The binder covers a surface of helices, strands and loops on the DNA-binding-domain-containing methylated-DNA-[protein]-cysteine S-methyltransferase of a Candidatus Poseidoniales archaeon. This surface mixes nonpolar side chains with lysines and arginines. The starting minibinder has 91 residues, with three helices and an acidic loop between the second and third.

Target: MNLPYKKKTAREKLATPHNLPEVKPAPEIWGGGTMVIPHPMQVRELMDSIPEGRVATLDEVRISLAGKNGADIACPMTSGIFMSIVAQASHEDKEEQGSFSVAYWRSLKRNGELNPKFPEGIEGQAKRLEAEGHSITHRGKKAFVEDFEKYLFQSL

Starting binder: QQQQEEEEENKAIEAKLAQQIERVFMRAMPEADAPQRARARRQRREMLKFFLNLLIEDGLLEILDEDDFDDDDDFDELEDELRRALRRRRQ

Predicted structure:
Amino acid sequence: MNLPYKKKTAREKLATPHNLPEVKPAPEIWGGGTMVIPHPMQVRELMDSIPEGRVATLDEVRISLAGKNGADIACPMTSGIFMSIVAQASHEDKEEQGSFSVAYWRSLKRNGELNPKFPEGIEGQAKRLEAEGHSITHRGKKAFVEDFEKYLFQSL
Amino acid sequence: QQQQEEEEENKAIEAKLAQQIERVFMRAMPEADAPQRARARRQRREMLKFFLNLLIEDGLLEILDEDDFDDDDDFDELEDELRRALRRRRQ
Repeated sequence: MNLPYKKKTAREKLATPHNLPEVKPAPEIWGGGTMVIPHPMQVRELMDSIPEGRVATLDEVRISLAGKNGADIACPMTSGIFMSIVAQASHEDKEEQGSFSVAYWRSLKRNGELNPKFPEGIEGQAKRLEAEGHSITHRGKKAFVEDFEKYLFQSL
Repeated sequence: QQQQEEEEENKAIEAKLAQQIERVFMRAMPEADAPQRARARRQRREMLKFFLNLLIEDGLLEILDEDDFDDDDDFDELEDELRRALRRRRQ
């Protein structure tokens, strides 16, 4: 009996060989220039660099990715998706090995918004950020780090 | 069998991406006259071509599965960047 096709875990996705990062011409809607499609491990490295008590948004992550790779812009789609995969992989490590490999909760969406796609949802991310001294403001279904600009990690 | 299941997964990933890009453009497209609608259709086609090519040429099919595209929030950053770019080009 053949086994069914196995989906990759988030940890396996991070380890998959491929030809990233790649800098290529950006779509014309951005007026020309270049876009980097980052390596997921580059995203992981940036997320892992954020110390306790600090945060970064996808904007800061994408600016750093573009700079590290000599491009004008980092791909907003893959950067966001890879951030979620890094968070999922860190949660897998916590469940299997007892500790998070990356404190992914310190990574935010634009404008300081918490990410509902992260493990344990918005409530879990809020709890971890509150434990690090942040206040969380709820607006409908969304949540935000209050005054997040004061806590941005400057060396990202 | 393994190869056939992988091919079916890849087709599902491609279809999901195309669907999400179309949705992003429909949500981000401004109230438009005819020239803006034609420009938006061309831009949509170019964006779809660009992102589908990422799956094939840059190896994203080896990294991603269908579940990586199943949430509207996965595309918020692309939508925001599109809205900003569309505002700039109106000038």

All structures and outcomes here come from computation, not from measurement. Each step makes several replacements in the reference, the best binder so far, so individual effects can only be inferred.

The first step makes Glu5Asn and Glu9Gln in helix 1, which scarcely reaches the target, and Asp58Ala in helix 2. Asp58 pairs with the target's Lys24 but lies near its Glu22. Following these replacements, the binder is predicted to bind more tightly, and it becomes the reference. Gln9 rests on target Tyr5, while Ala58 and binder Leu60 meet target Leu20. Binder Glu57 inherits both the salt bridge and the repulsion, so added nonpolar contact is a likelier explanation than charge relief.

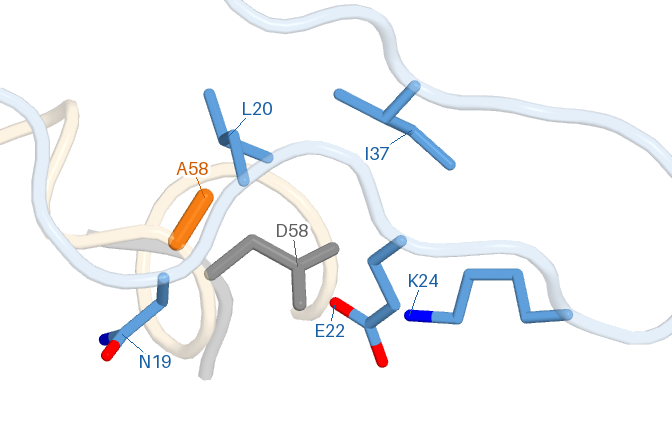
Asp58Ala near target Leu20, Glu22 and Lys24, with the old side chain gray, the new one orange and target residues blue. Each close-up shows one of several predicted models, with close polar atoms joined by dashes; the text goes by what most predictions agree on, which may be fewer bonds.

The next step combines Leu54Ile, Asp71Val and Phe75Gly. Leu54 touches target Ile37, loop residue Asp71 grazes target Lys117, and Phe75 in helix 3 lies against target Met77. The combination is computed to reduce affinity. Ile54 still reaches Ile37, but Val71 and Gly75 have no lasting contact. Glycine probably costs both packing and helix stability.

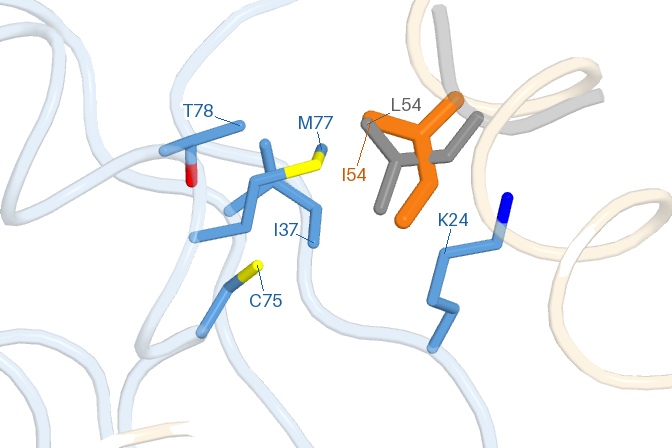
Leu54Ile beside target Ile37, Cys75 and Thr78.

Asn5Ser, Gly59Trp and Phe75Trp alter residues that respectively brush target Tyr5, brush target Asn19 and cover target Met77. The target is expected to be bound less well than by the reference. Ser5 meets target Asn2, Trp59 reaches His18 and Trp75 stays on Met77, but binder Leu60 and Leu64 lose their hold on target Leu20 and Ile81. A bulky residue in place of glycine may distort the loop.

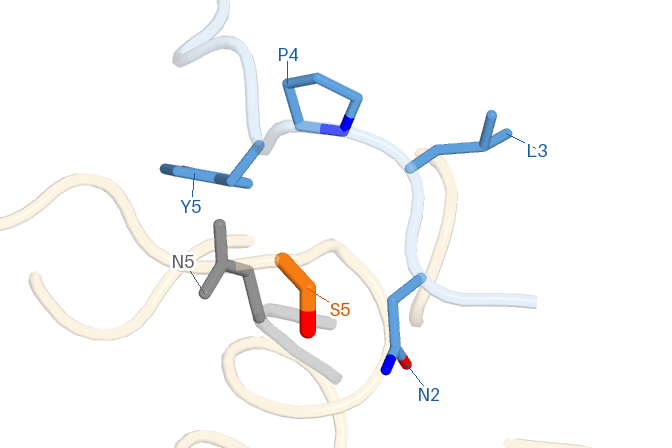
Asn5Ser beside target Asn2, Leu3, Pro4 and Tyr5.

Phe51His, Leu60Ile, Phe75Leu and Glu77Gln come next. Both phenylalanines touch target Met77, Leu60 touches target Leu20 and Phe82, and Glu77 pairs with target Arg62. This variant is predicted to show far weaker binding than the reference. It cannot be placed reliably on the target, so its contacts are unknown. Changing both rings on Met77 while removing a salt bridge may be too much at once.

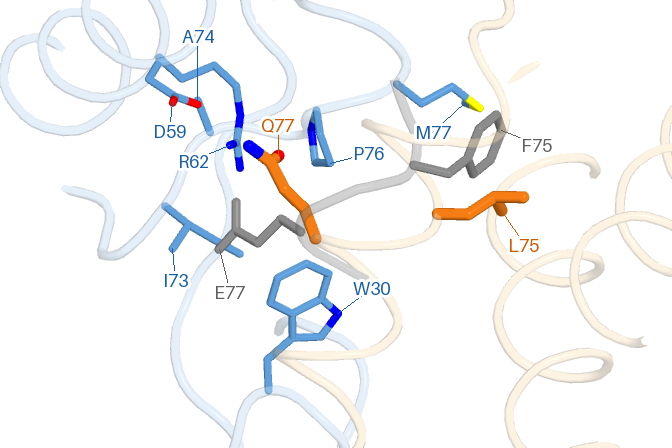
Glu77Gln and Phe75Leu near target Trp30, Arg62 and Met77, with the variant laid onto the earlier design's pose.

Another step makes Gln1Ser, Met47Phe, Leu55Tyr and Asp74Met. Gln1 is free of the target, Met47 skims the target loop around Trp30, Leu55 skims target Met77, and Asp74 rests on target Gly80. The modelled binder then holds the target far less tightly. Phe47 gains Trp30 and Met74 gains target Ile81 and Lys117, but Tyr55 finds no partner. The binder also loses the Leu20 contacts of Ala58 and Leu60, and the Ile81 contact of Phe69. The larger rings may unsettle helix 2.

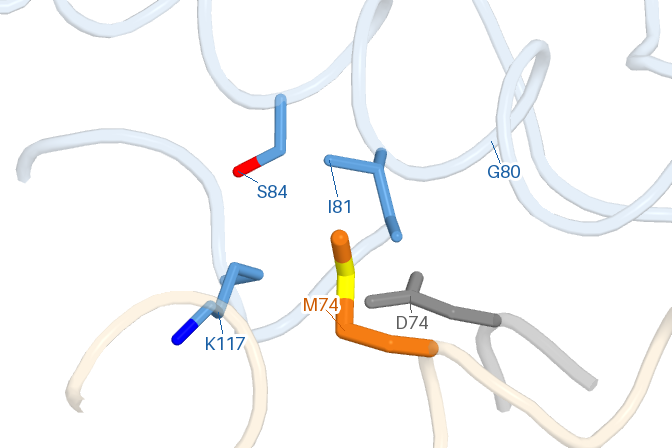
Asp74Met near target Gly80, Ile81 and Lys117, with the old binder laid onto the new pose.

Met47Ile, Glu57Asn, Asp74Leu and Glu81Ser revisit two of those positions. Glu57 pairs with target Lys24 beside Glu22, and Glu81 lies on target Trp30. The set is predicted to enhance affinity, and all four replacements pass into the new reference. Ile47 makes no stable contact, while Asn57 keeps a backbone hydrogen bond to target Asn19 and sheds both charge interactions. Leu74 covers target Met77 and Ile81, and the binder's Ser81 and Glu77 both hydrogen-bond to Trp30. Trading acids for groups better matched to these uncharged partners plausibly explains the gain.

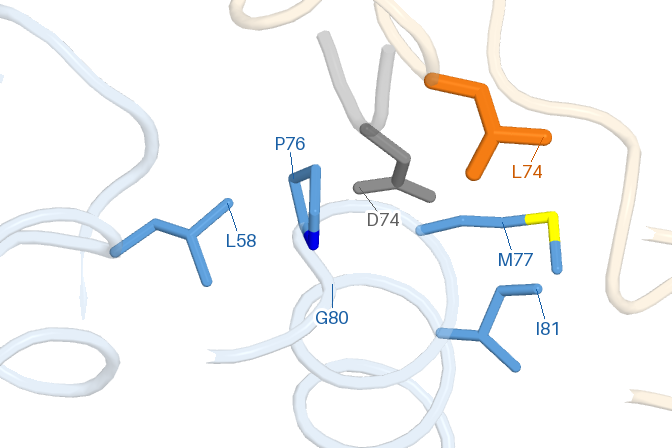
Asp74Leu beside target Met77, Gly80 and Ile81.

The following step joins Leu55Val, Ile63Ser, Asp65Val and Phe75Tyr. Leu55 and Phe75 touch target Met77. In the loop, Ile63 nestles among target Lys8, Lys13, Thr16 and Pro17, and Asp65 pairs with Lys13. The target is predicted to be bound far less well. Tyr75 keeps Met77, but the binder shifts, both valines are out of contact, and Ser63 only grazes the lysines. Binder Asp68 also loses its salt bridge to Lys13, suggesting that the loop has lost its anchor.

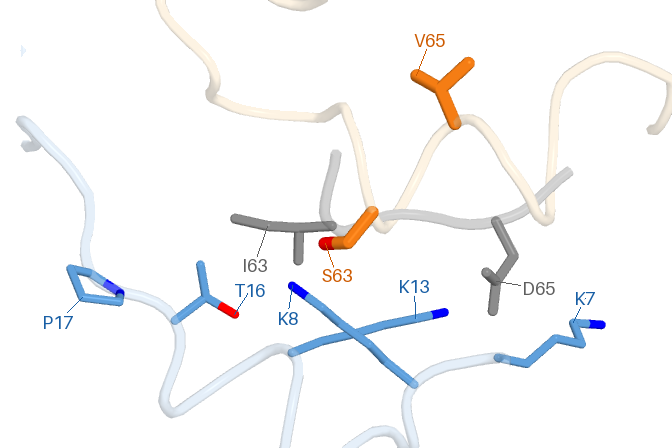
Ile63Ser and Asp65Val near target Lys7, Lys13, Thr16 and Pro17.

Glu62Arg, Leu74Glu and Asp80Arg each alter a charge. Glu62 brushes target Lys8, Leu74 covers target Met77 and Ile81, and Asp80 pairs with target Arg110. The variant is expected to show weaker binding than the reference. Arg62 remains peripheral, and Glu74 keeps its packing while adding a salt bridge to target Lys117. Arg80, however, faces the like-charged Arg110. That repulsion, and a carboxylate on a nonpolar patch, probably outweigh the new pair.

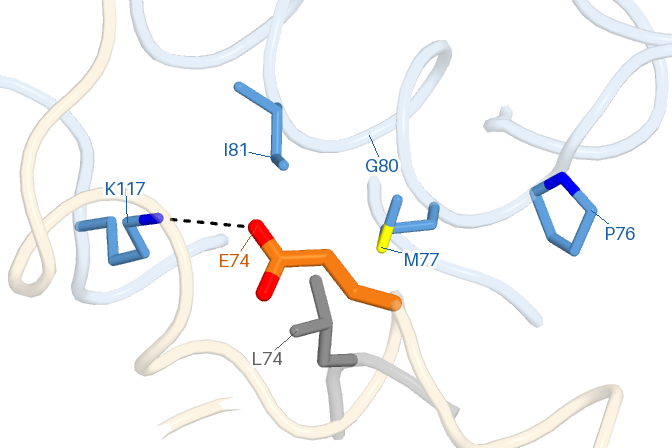
Leu74Glu beside target Met77, Ile81 and Lys117.

Leu55Phe, Leu74Arg and Glu77Ile change both leucines on target Met77, along with the glutamate that hydrogen-bonds to target Trp30. The resulting binder is predicted to bind less tightly. Phe55 retains Met77, Arg74 hydrogen-bonds to the backbone of target Gly80, and Ile77 settles among target Leu58, Arg62, Pro76 and Arg110. Isoleucine cannot bond to Trp30, however, and arginine adds positive charge near a basic surface. Either could offset the extra packing.

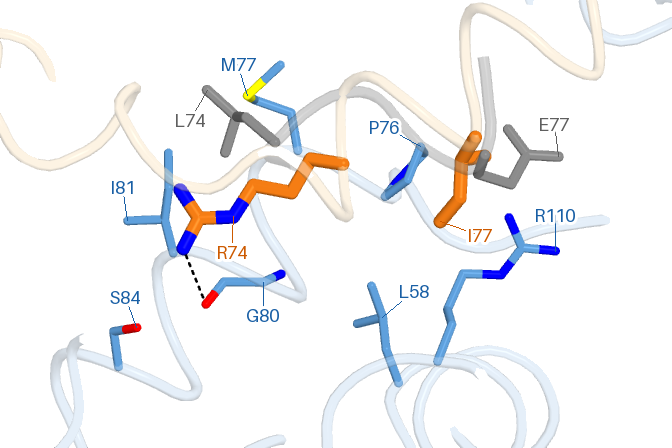
Glu77Ile and Leu74Arg near target Pro76, Met77, Gly80 and Arg110.

Next come Leu17Ile, Ile63Leu, Asp67Tyr and Asp71Ser. Leu17 scarcely touches target Met77, Ile63 sits by target Thr16 and Pro17, and the aspartates pair with target Lys7 and Lys109, respectively. The computed effect is a large reduction in affinity. The binder moves, with Leu63 now against target Lys13, Phe82 and Ile85. Tyr67 rests on target Lys117, which Ser71 only skims. The lost salt bridges and altered shape at position 63 may together dislodge the loop.

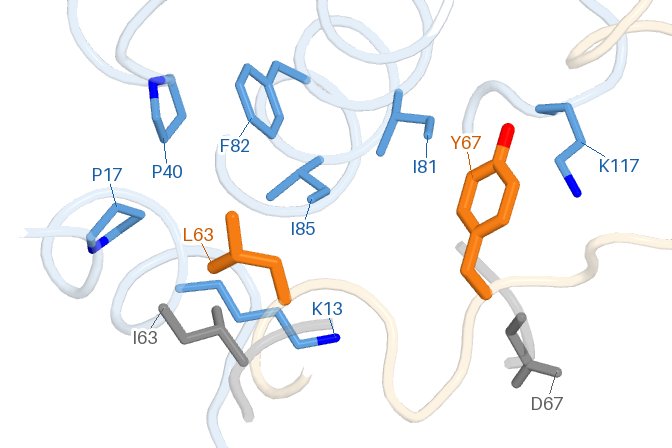
Ile63Leu and Asp67Tyr near target Lys13, Phe82, Ile85 and Lys117.

Leu74Glu and Asp80Arg return with Ile47Val. They again replace the leucine on target Met77 and Ile81 and the partner of target Arg110, while Ile47 has no regular contact. In the prediction, the target is bound far less well than by the reference. Val47 grazes target Ile29, Glu74 forms no salt bridge, and Arg80 again confronts Arg110. The repeated loss points to the shared pair, without separating its members.

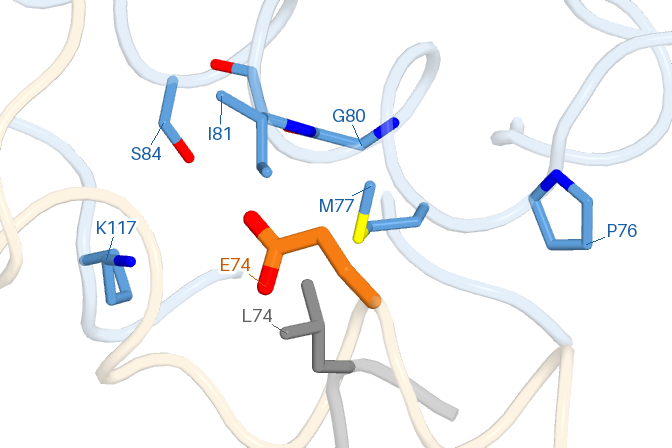
Leu74Glu near target Met77, Gly80 and Ile81.

Leu54Met, Ile63Met and Leu78Met replace side chains lying, respectively, on target Ile37, among target Lys13, Thr16 and Pro17, and on target Ile29 and Trp30. Binding is expected to be on par with the reference, which is retained. Met54 adds target Thr78, Met63 keeps Lys13 and Thr16 and reaches His18, and Met78 keeps its partners. Flexible, nonpolar methionine apparently fills much the same spaces.

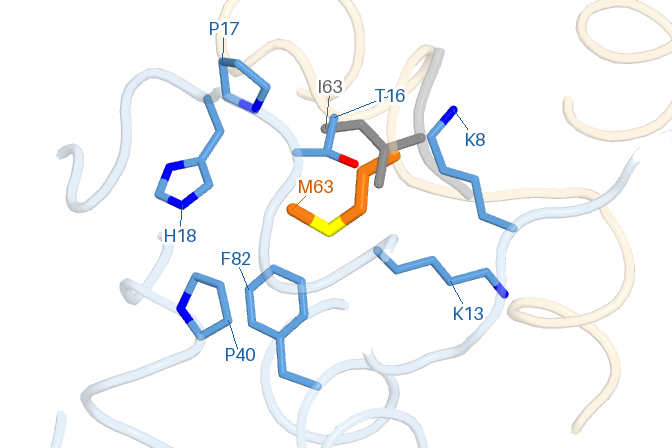
Ile63Met among target Lys13, Thr16, Pro17 and His18.

Phe51Tyr and Gly59Leu accompany Glu77Asp. Phe51 touches target Trp30 and Met77, Gly59 makes no persistent contact, and Glu77 both lies against and hydrogen-bonds to Trp30. This binder is modelled as binding less tightly. Tyr51 keeps both partners, Leu59 meets target Asn19, and Asp77 keeps the hydrogen bond but no longer lies against Trp30. These modest differences do not clearly explain the loss.

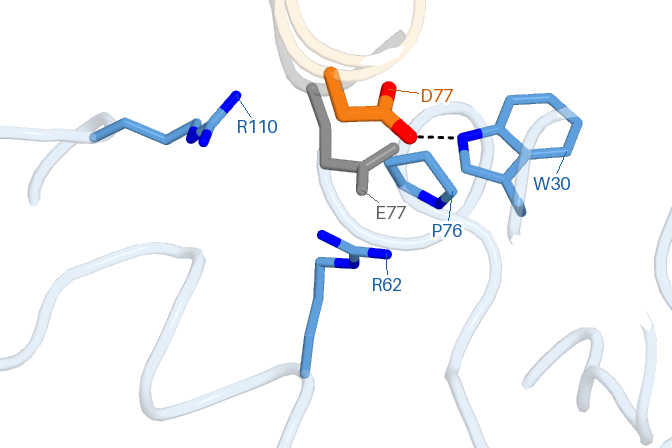
Glu77Asp near target Trp30, Pro76 and Arg110.

Phe51Leu, Leu54Trp and Ala58Ile reshape the face of helix 2 that meets target Trp30, Met77, Ile37 and Leu20. The change is predicted to lower affinity. Trp54 spreads from target Met35 to Met77, and Ile58 meets target Lys24 and Ile37. Leu51, however, only skims Trp30, while binder Phe50 loses Met35 and Leu55 loses Met77. The tryptophan seems to displace its neighbours' contacts.

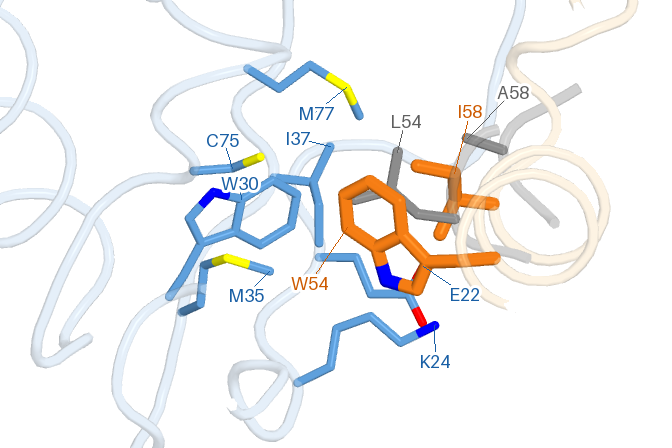
Leu54Trp and Ala58Ile near target Lys24, Met35, Ile37 and Met77.

Leu54Trp is then combined with Asp67Glu and Asp73Gln. Leu54 touches target Ile37, Asp67 pairs with target Lys7, and Asp73 pairs with target Lys109 near Glu113. The target is expected to be bound worse than by the reference. Trp54 now hydrogen-bonds to target Glu22, Glu67 keeps its salt bridge, and Gln73 trades its own for hydrogen bonds to target Arg110 and Glu113. Binder Asp70 and Asp71 lose target Lys117, so a rearranged loop may contribute.

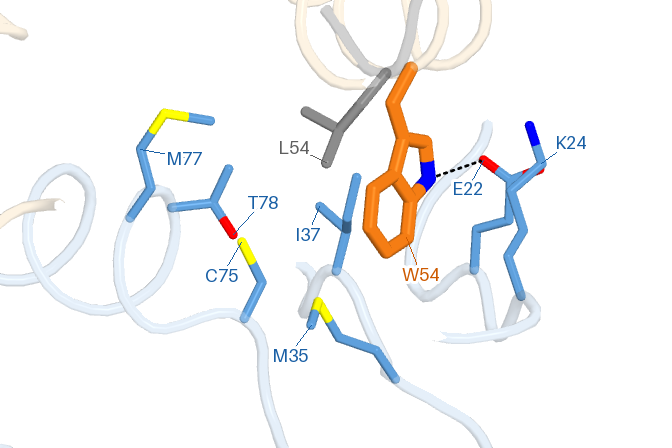
Leu54Trp beside target Glu22, Lys24, Met35 and Ile37.

The best design carries Glu5Asn, Glu9Gln, Met47Ile, Glu57Asn, Asp58Ala, Asp74Leu and Glu81Ser. Its interface is modelled with confidence, and it is predicted to bind far better than the starting binder.

Best binder: QQQQNEEEQNKAIEAKLAQQIERVFMRAMPEADAPQRARARRQRREILKFFLNLLINAGLLEILDEDDFDDDDLFDELEDSLRRALRRRRQ

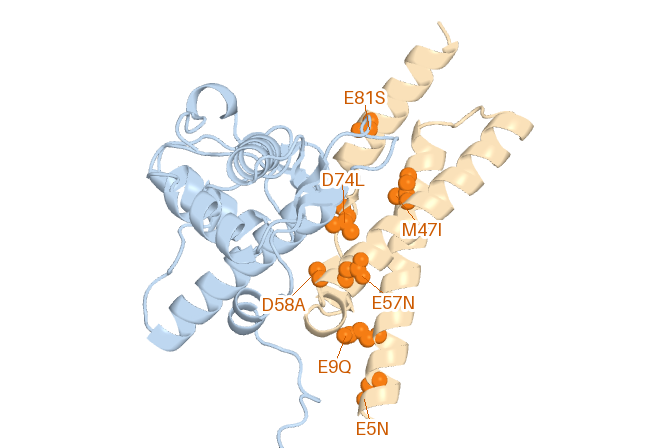
The whole complex, with the target pale blue, the binder pale orange and side chains that differ from the start as orange spheres.

The predictions favor a nonpolar centre bordered by acids. The binder's Phe51, Leu55, Leu74 and Phe75 surround target Met77, its Phe50 and Leu54 cover target Met35 and Ile37, and its Ala58 and Leu60 meet target Leu20. Target Trp30 suits both packing, from binder Phe51 and Leu78, and hydrogen bonds, from binder Glu77 and Ser81. Binder position 63 appears to want isoleucine or methionine. Aspartates at binder positions 65, 67, 68, 71, 73 and 80 complement target Lys7, Lys13, Lys109 and Arg110.

Although no replacement is tested alone, the predictions argue against removing those aspartates, placing arginine opposite target Arg110, or putting a charge at binder position 74. They also disfavor changing the binder's Phe51, Leu55 or Phe75, tryptophan at its position 54, and bulky substitutes for its Gly59. Added contacts tend not to help when established ones are lost.